# Shaping a minibinder against a bacterial DUF427 protein

The target, a bacterial DUF427 domain-containing protein: MESVWDYPRPPRVEPVRKRVTIVHAGQTIVDSDRCLRVLETSHPPVYYVPRDDIAEGVLEPGEGRSYCEFKGVAGYWDLVVGGTRVPQAGWSYERPVPAYAEIEGFVAFYPSRVDECRVGGERVVPQEGDFYGGWITPEITGPFKGGPGTRGW

The starting minibinder, 93 residues long: RHYRFSDKELDLVEDMQGAETKEELKKIADDHGFELIFAGDVDDIPAQDDFDPEKMRKEEDDDKESHAVVVKDKKTGKYTGFWMMANANILAQ

Backbone model:
């Protein structure tokens, strides 16, 4: 078992040793053994996918940006698959702070905004809320930031 | 900490993350139409008529690699306070 309260702040970046898949609209859009994950106190891990492991032509620039004090300014991606469009399905840091240069251009996806995410065969449950995109698998224990009353966690 | 700033504020903070000195922060703020009011320890933020630093002080955590920044939009007069992971040189100033 892995408690999110043992994760550091500032966040740690580490390689994912397991196969990561994302399926949407009947199509596998990610199948990667080269992902990174970001571990931050109170959050389930966020998985970052290298651009080469994302299906060609499924990402279009989305609206909006946000600022993370640790990683920098994030931009958003829409997912376009099978005649459907999912606004802001994922985000990336195209000019991250130097300490997080490893994730430059990698795309993180909201598990709540795609049909299915898996890590090493385990089905992902999305982090609660509409802003954070943490991936909960059975070995990850909370409580998790994102729900009501957790703003200062 | 995560922020959903305006595009103007996002352009500002993205450029500020490359700054190595308070002088560079001031110039970047000026270039983006802001006045740099403060950068440093949250406890040292000076009192402003339209800005109460107590919200930022309540947000303080154990992260010693971040510092407080306060800017004022020169056009609107709006104050914006935020945390930023600073270059080591800025923290030493």
């Amino acid at each position: 078992m892995e408690s999110v309260w043992d994760y550091p702040r500032p966040p740690r970046v580490e390689p994912v040793r397991k196969r990561v898949t994302i399926v949407h609209a009947g199509q596998t859009i990610v199948d990667s053994d080269r992902c990174l994950r970001v571990l931050e106190t109170s959050h389930p891990p966020v998985y970052y996918v290298p651009r080469d492991d994302i299906a060609e032509g499924v990402l279009e620039p989305g609206e909006g940006r946000s600022y993370c004090e640790f990683k920098g300014v994030a931009g958003y991606w829409d997912l376009v698959v099978g005649g459907t469009r999912v606004p802001q399905a994922g985000w990336s840091y195209e000019r991250p702070v130097p300490a997080y240069a490893e994730i430059e251009g990698f795309v993180a996806f909201y598990p709540s905004r795609v049909d299915e995410c898996r890590v090493g065969g385990e089905r992902v449950v999305p982090q609660e809320g509409d802003f954070y995109g943490g991936w909960i698998t059975p070995e990850i224990t909370g409580p998790f930031k994102g729900g009501p009353g957790t703003r200062g966690w | 900490r995560h922020y959903r700033f305006s595009d103007k504020e996002l352009d500002l903070v993205e450029d500020m993350q490359g700054a190595e000195t308070k002088e560079e922060l001031k110039k970047i703020a000026d270039d983006h139409g802001f006045e740099l009011i403060f950068a440093g320890d949250v406890d040292d933020i000076p009192a402003q008529d339209d800005f109460d630093p107590e919200k930022m002080r309540k947000e303080e955590d154990d992260d010693k690699e971040s510092h407080a920044v306060v800017v004022k939009d020169k056009k609107t007069g709006k104050y914006t306070g935020f945390w930023m992971m600073a270059n080591a040189n800025i923290l030493a100033q």

The site centres on the target's strand residues R65 to C68 and K71 to V73, with E69 and F70 in the loop between them. Nearby loops contribute R9, P10, R95, V97, Y100, F131, Y132, K145 and R151 to W153. The binder meets them with its N-terminal loop, first helix, second and third strands, and a loop around position 63.

All structures and binding effects here are computed estimates that experiments would have to confirm. Each variant is made from the running best, initially the starting design, and compared with it.

## The N-terminus and the central contacts

With R to W at position 1 and E to M at position 65, predicted binding is on par with the running best. The binder's R1 has a salt bridge and hydrogen bonds with target E69, whereas tryptophan finds no lasting partner. Methionine 65 packs against E69, perhaps offsetting that loss. Neither mutation is kept.

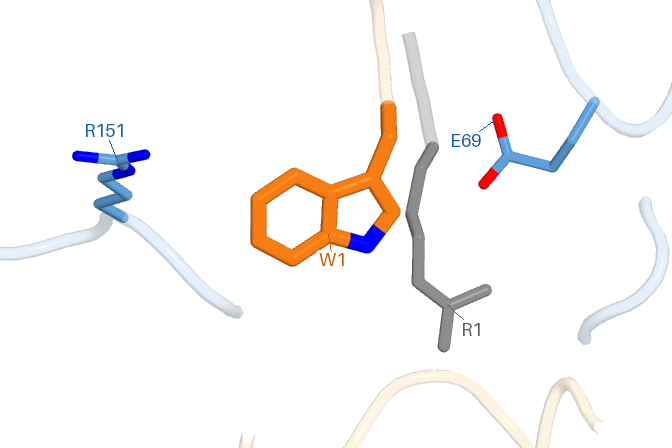
R to W at binder position 1 near target E69 and R151, with the old side chain gray, the new one orange and target residues blue. Only one of the repeated predictions is pictured each time, with dashes for its possible hydrogen bonds; a bond that most other predictions lack is treated as absent in the text.

The variant with D to G at position 61, F to W at 82 and M to F at 84 probably stays level in affinity. Tryptophan rests more fully on target Y67, while positions 61 and 84 only graze the target, before and after. The binder's N-terminus loses backbone hydrogen bonds to Y67 and E69, so gains and losses may cancel. The starting design remains the running best.

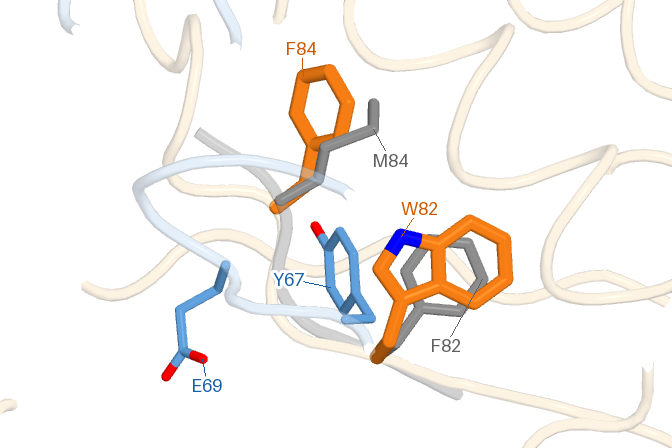
F to W at binder position 82 and M to F at 84, with target Y67 and E69.

For Q to M at position 17, W to F at 83 and M to R at 84, the computed verdict is improved binding. Glutamine 17 packs only on target V97, but the flexible, nonpolar methionine also reaches Y67, E69 and G72. Position 83 keeps its backbone hydrogen bond to Y67, and 84 stays peripheral. Methionine is a plausible source of the gain, though this variant cannot separate the three. All are carried forward.

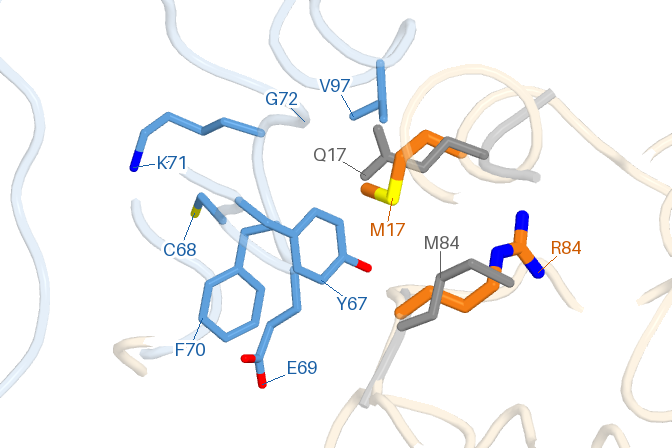
Q to M at binder position 17 and M to R at 84, with target Y67 to G72 and V97.

## The loop at position 61 and the first helix

Changing D to E at position 61 and H to I at 67 raises predicted affinity. Aspartate 61 has no stable contact, while glutamate, one carbon longer, forms salt bridges with target R9 and K145. These may outweigh its proximity to the target's acidic E40 and E69. Binder position 67 makes no lasting target contact either way, though it could act through the fold. Both mutations join the running best.

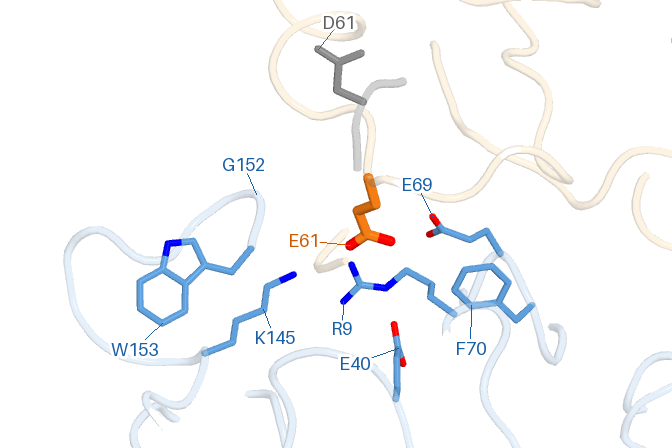
D to E at binder position 61, with target residues including R9, E40, E69 and K145.

Applied to the running best, M to R at position 17 is predicted to disfavor binding strongly. Methionine lies against target Y67, E69, G72 and V97, and with arginine the complex has no reliable model. Putting a charge into this largely nonpolar patch is probably costly. Methionine stays.

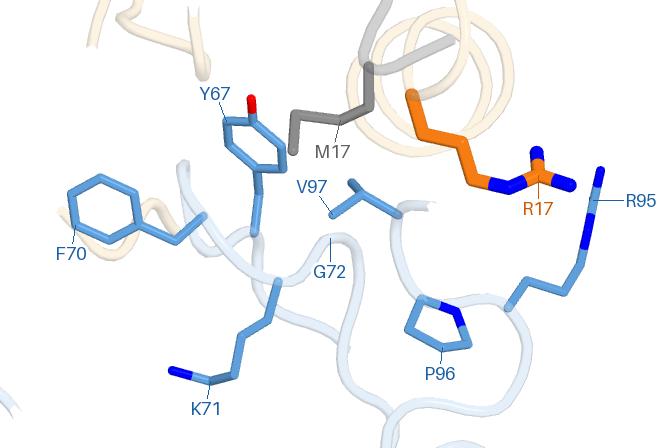
M to R at binder position 17, with target residues including Y67, F70, R95 and V97.

After R to K at position 1 and E to M at 14, modelled binding is far worse than that of the running best. Lysine keeps the salt bridge to target E69 but lacks arginine's hydrogen bond to the Y132 backbone. Methionine still packs on target V73 and R95 but cannot pair with the charge of R95. Binder E61 also lets go of R9. Either mutation could be responsible, and both are dropped.

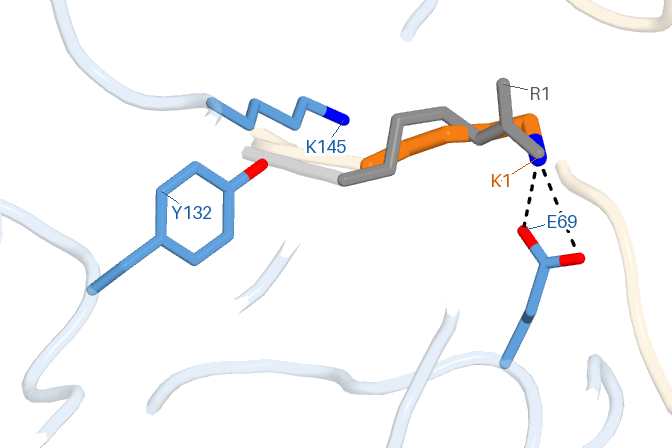
R to K at binder position 1, with target E69, Y132 and K145.

With L to E at position 10, D to Y at 11 and E to D at 65, affinity probably sinks far below the running best. Binder L10 packs on target R65 and S66, D11 forms a salt bridge with R65, and E65 just brushes P10. The variant cannot be placed with confidence, so its contacts are unknown. Losing a nonpolar contact and a neighbouring charge pair may loosen the helix. None of these mutations is kept.

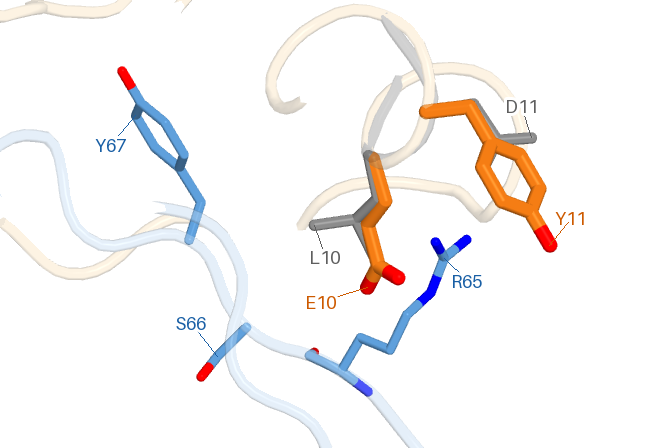
L to E at binder position 10 and D to Y at 11, with the variant laid onto the earlier design's pose beside target R65, S66 and Y67.

## Positions 65 and 14

The predicted verdict on E to A at position 65 is improved binding. Where glutamate only skims target P10, alanine nestles against R9, P10 and F70. Binder D63 also gains a salt bridge to R9, and binder S66 a hydrogen bond to E69. A small, uncharged side chain seems to let the whole loop settle closer. This variant becomes the running best.

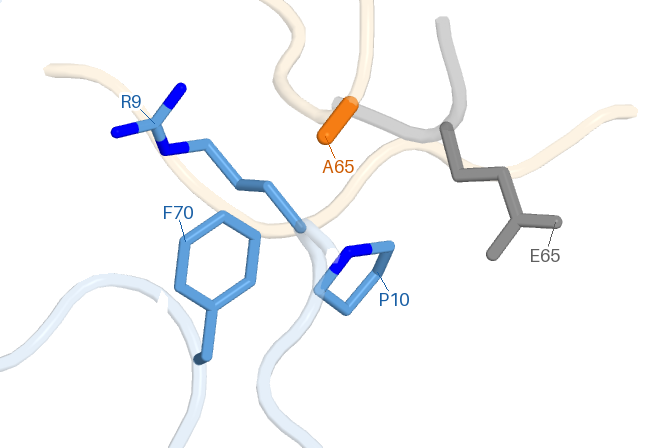
E to A at binder position 65, with target R9, P10 and F70.

Changing E to W at position 14 sharply lowers expected affinity. Glutamate packs on target V73 and R95 and forms a salt bridge with the latter, while the tryptophan variant has no dependable binding pose. This lone mutation shows that the position matters, probably through charge, size or both. Glutamate is retained.

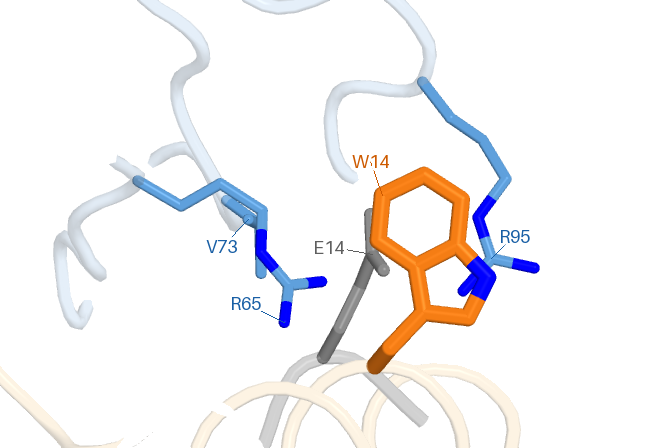
E to W at binder position 14, with target R65, V73 and R95.

In the running best, A to M at position 65 is computed to disfavor binding heavily. Methionine keeps contact with target P10 but loses R9 and F70, and binder E61 loses its salt bridge to K145. Methionine was tolerated in the first variant, but there it replaced glutamate, another long side chain. Compared with alanine, it probably holds the loop away, and it is dropped.

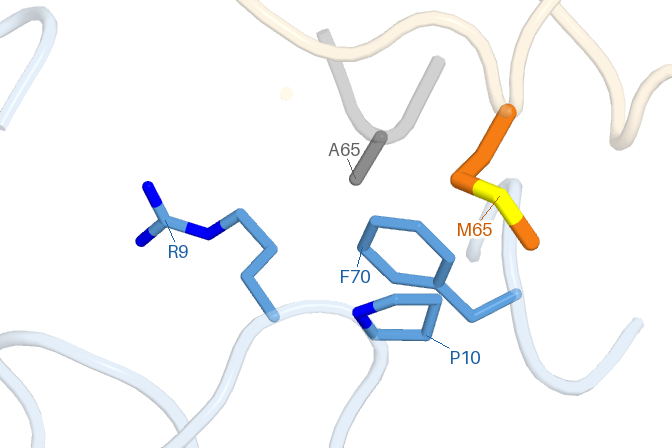
A to M at binder position 65, with target R9, P10 and F70.

## Around target Y67 and the rim

Predicted binding after F to L at position 5 and E to D at 60 is far worse than that of the running best. Leucine still packs on target Y67, though without an aromatic face, and aspartate loses glutamate's faint contact with G152. Elsewhere, binder E14 loses its salt bridge to R95. These modest local changes may shift the pose, but the cause is unresolved. Both are discarded.

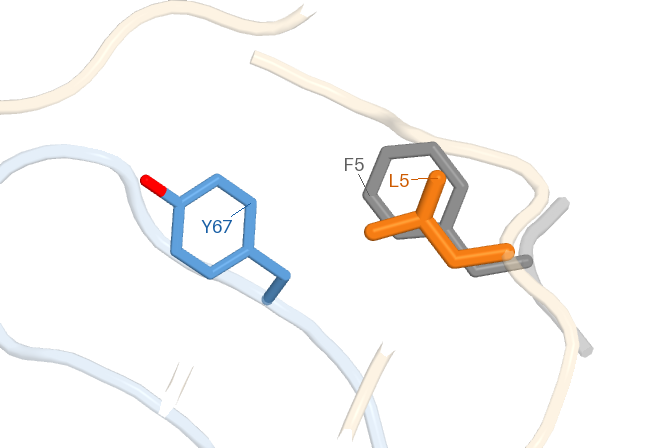
F to L at binder position 5, with target Y67.

The variant with I to F at position 37 and T to D at 80 probably falls far below the running best in affinity. Neither strand position holds a target contact before or after, so direct contacts do not explain the result. Binder M17 loses its packing on target E69 and F70, which may reflect a disturbed fold. The running best is unchanged.

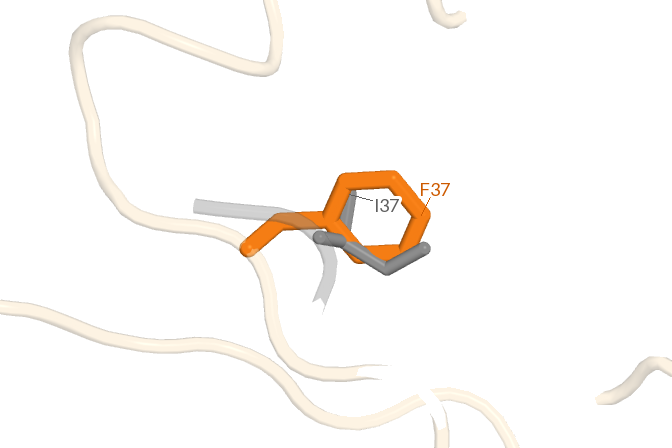
I to F at binder position 37, with no target residue close enough to draw.

For E to R at position 14 and E to L at 59, the modelled verdict is much worse binding. Arginine still packs on target V73, but the salt bridge gives way to a positive charge beside target R65 and R95. Position 59 merely shifts its light touch from R151 to G152. Repulsion is a likely factor, and all three replacements of E14 share the loss of its negative charge. Neither mutation is kept.

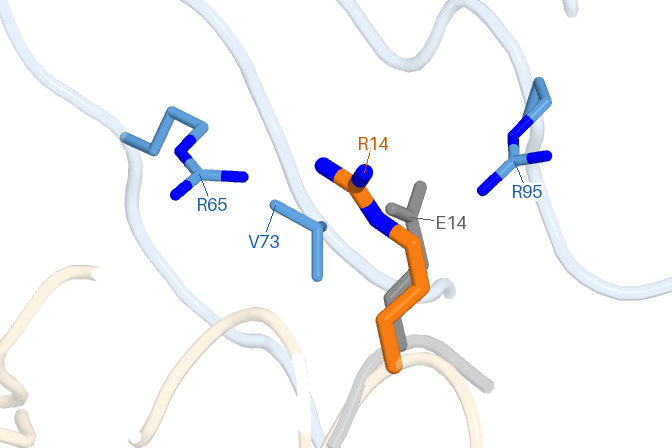
E to R at binder position 14, with target R65, V73 and R95.

Changing Y to I at position 3 lowers predicted affinity. Tyrosine packs on target Y67, whereas the shorter, branched isoleucine has no lasting contact. Binder R1 and H2 also lose hold of target Y132 and F131, suggesting that the ring steadies the N-terminal loop. Tyrosine stays.

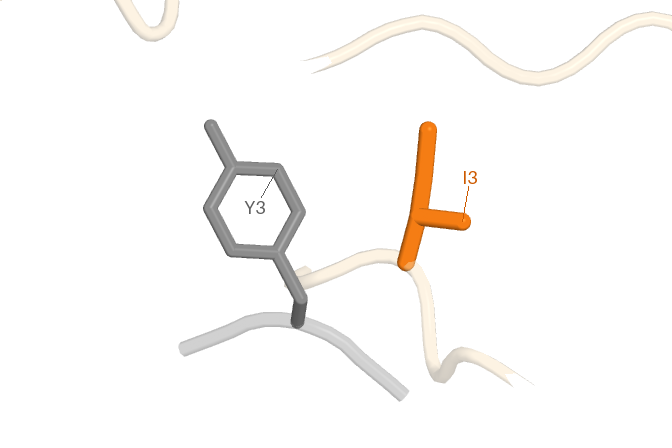
Y to I at binder position 3, with the old binder laid onto the new pose and no target residue near enough to draw.

Together, V to L at position 13, E to V at 59 and E to L at 61 are expected to disfavor binding. Position 13 still packs on target Y67, and 59 remains marginal. Leucine 61 keeps contact with target W153 but gives up glutamate's packing on R9 and salt bridge to K145. The lost charge is a plausible cause, though it is not tested alone. All three are dropped.

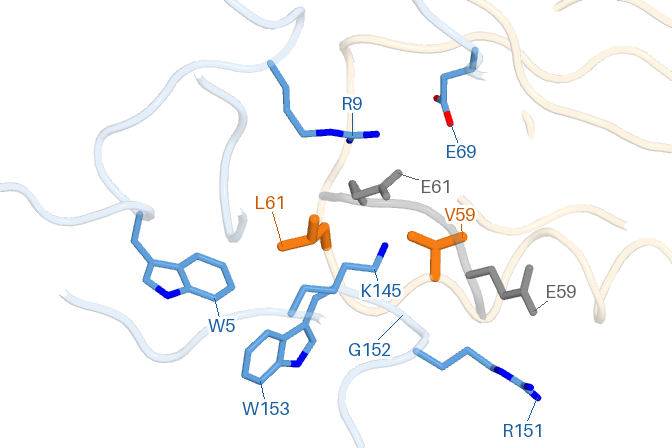
E to L at binder position 61 and E to V at 59, with target residues including R9, K145, R151 and W153.

After A to M at position 65 and F to L at 82, computed binding is worse than that of the running best. Leucine, like phenylalanine, packs on target Y67. Methionine again touches P10 without R9 or F70, and binder D63 loses its salt bridge to R9. Since methionine alone is already unfavorable, the decline need not come from leucine. Neither is kept.

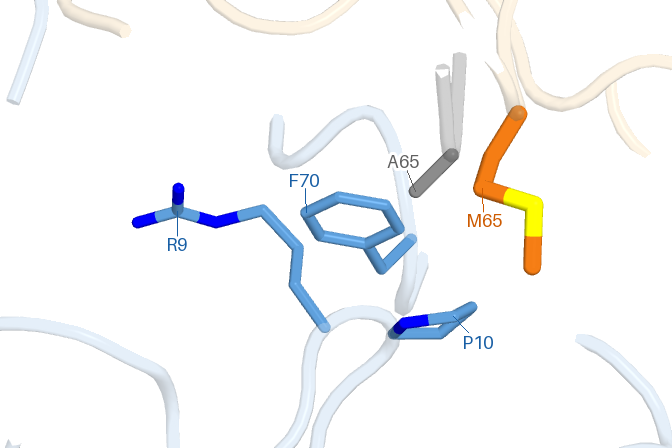
A to M at binder position 65, with target R9, P10 and F70.

## What this target wants

The best design overall: RHYRFSDKELDLVEDMMGAETKEELKKIADDHGFELIFAGDVDDIPAQDDFDPEKMRKEEEDDKASIAVVVKDKKTGKYTGFFRMANANILAQ

It carries Q to M at position 17, D to E at 61, E to A at 65, H to I at 67, W to F at 83 and M to R at 84. Its interface is modelled with confidence, and it is predicted to bind far better than the starting design.

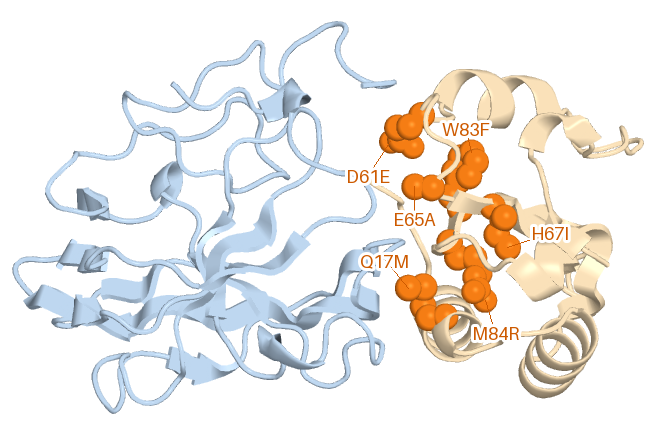
The whole final complex, with the target pale blue, the binder pale orange and side chains that differ from the start as orange spheres.

The predictions favor a nonpolar centre around target Y67, formed by binder Y3, F5, V13, M17 and F82. The clearest preferences are for tyrosine over isoleucine at 3 and methionine over arginine at 17. Binder L10 packs alongside, while the backbone at 83 and 85 hydrogen-bonds to target Y67 and E69.

Around that centre, they favor acidic side chains facing the target's basic ones: binder D7 and D11 at R65, E14 and D15 at R95, E61 at K145 and D63 at R9. Of these, E14 has the strongest support. Binder R1 pairs with target E69, though one variant tolerates its loss. Position 65 does best with a small alanine against target R9, P10 and F70.

The predictions argue against a positive charge at binder position 17, a long side chain at 65, and removing the acid at 14. They also suggest caution with the binder's strands, where mutations away from the target can still weaken modelled binding.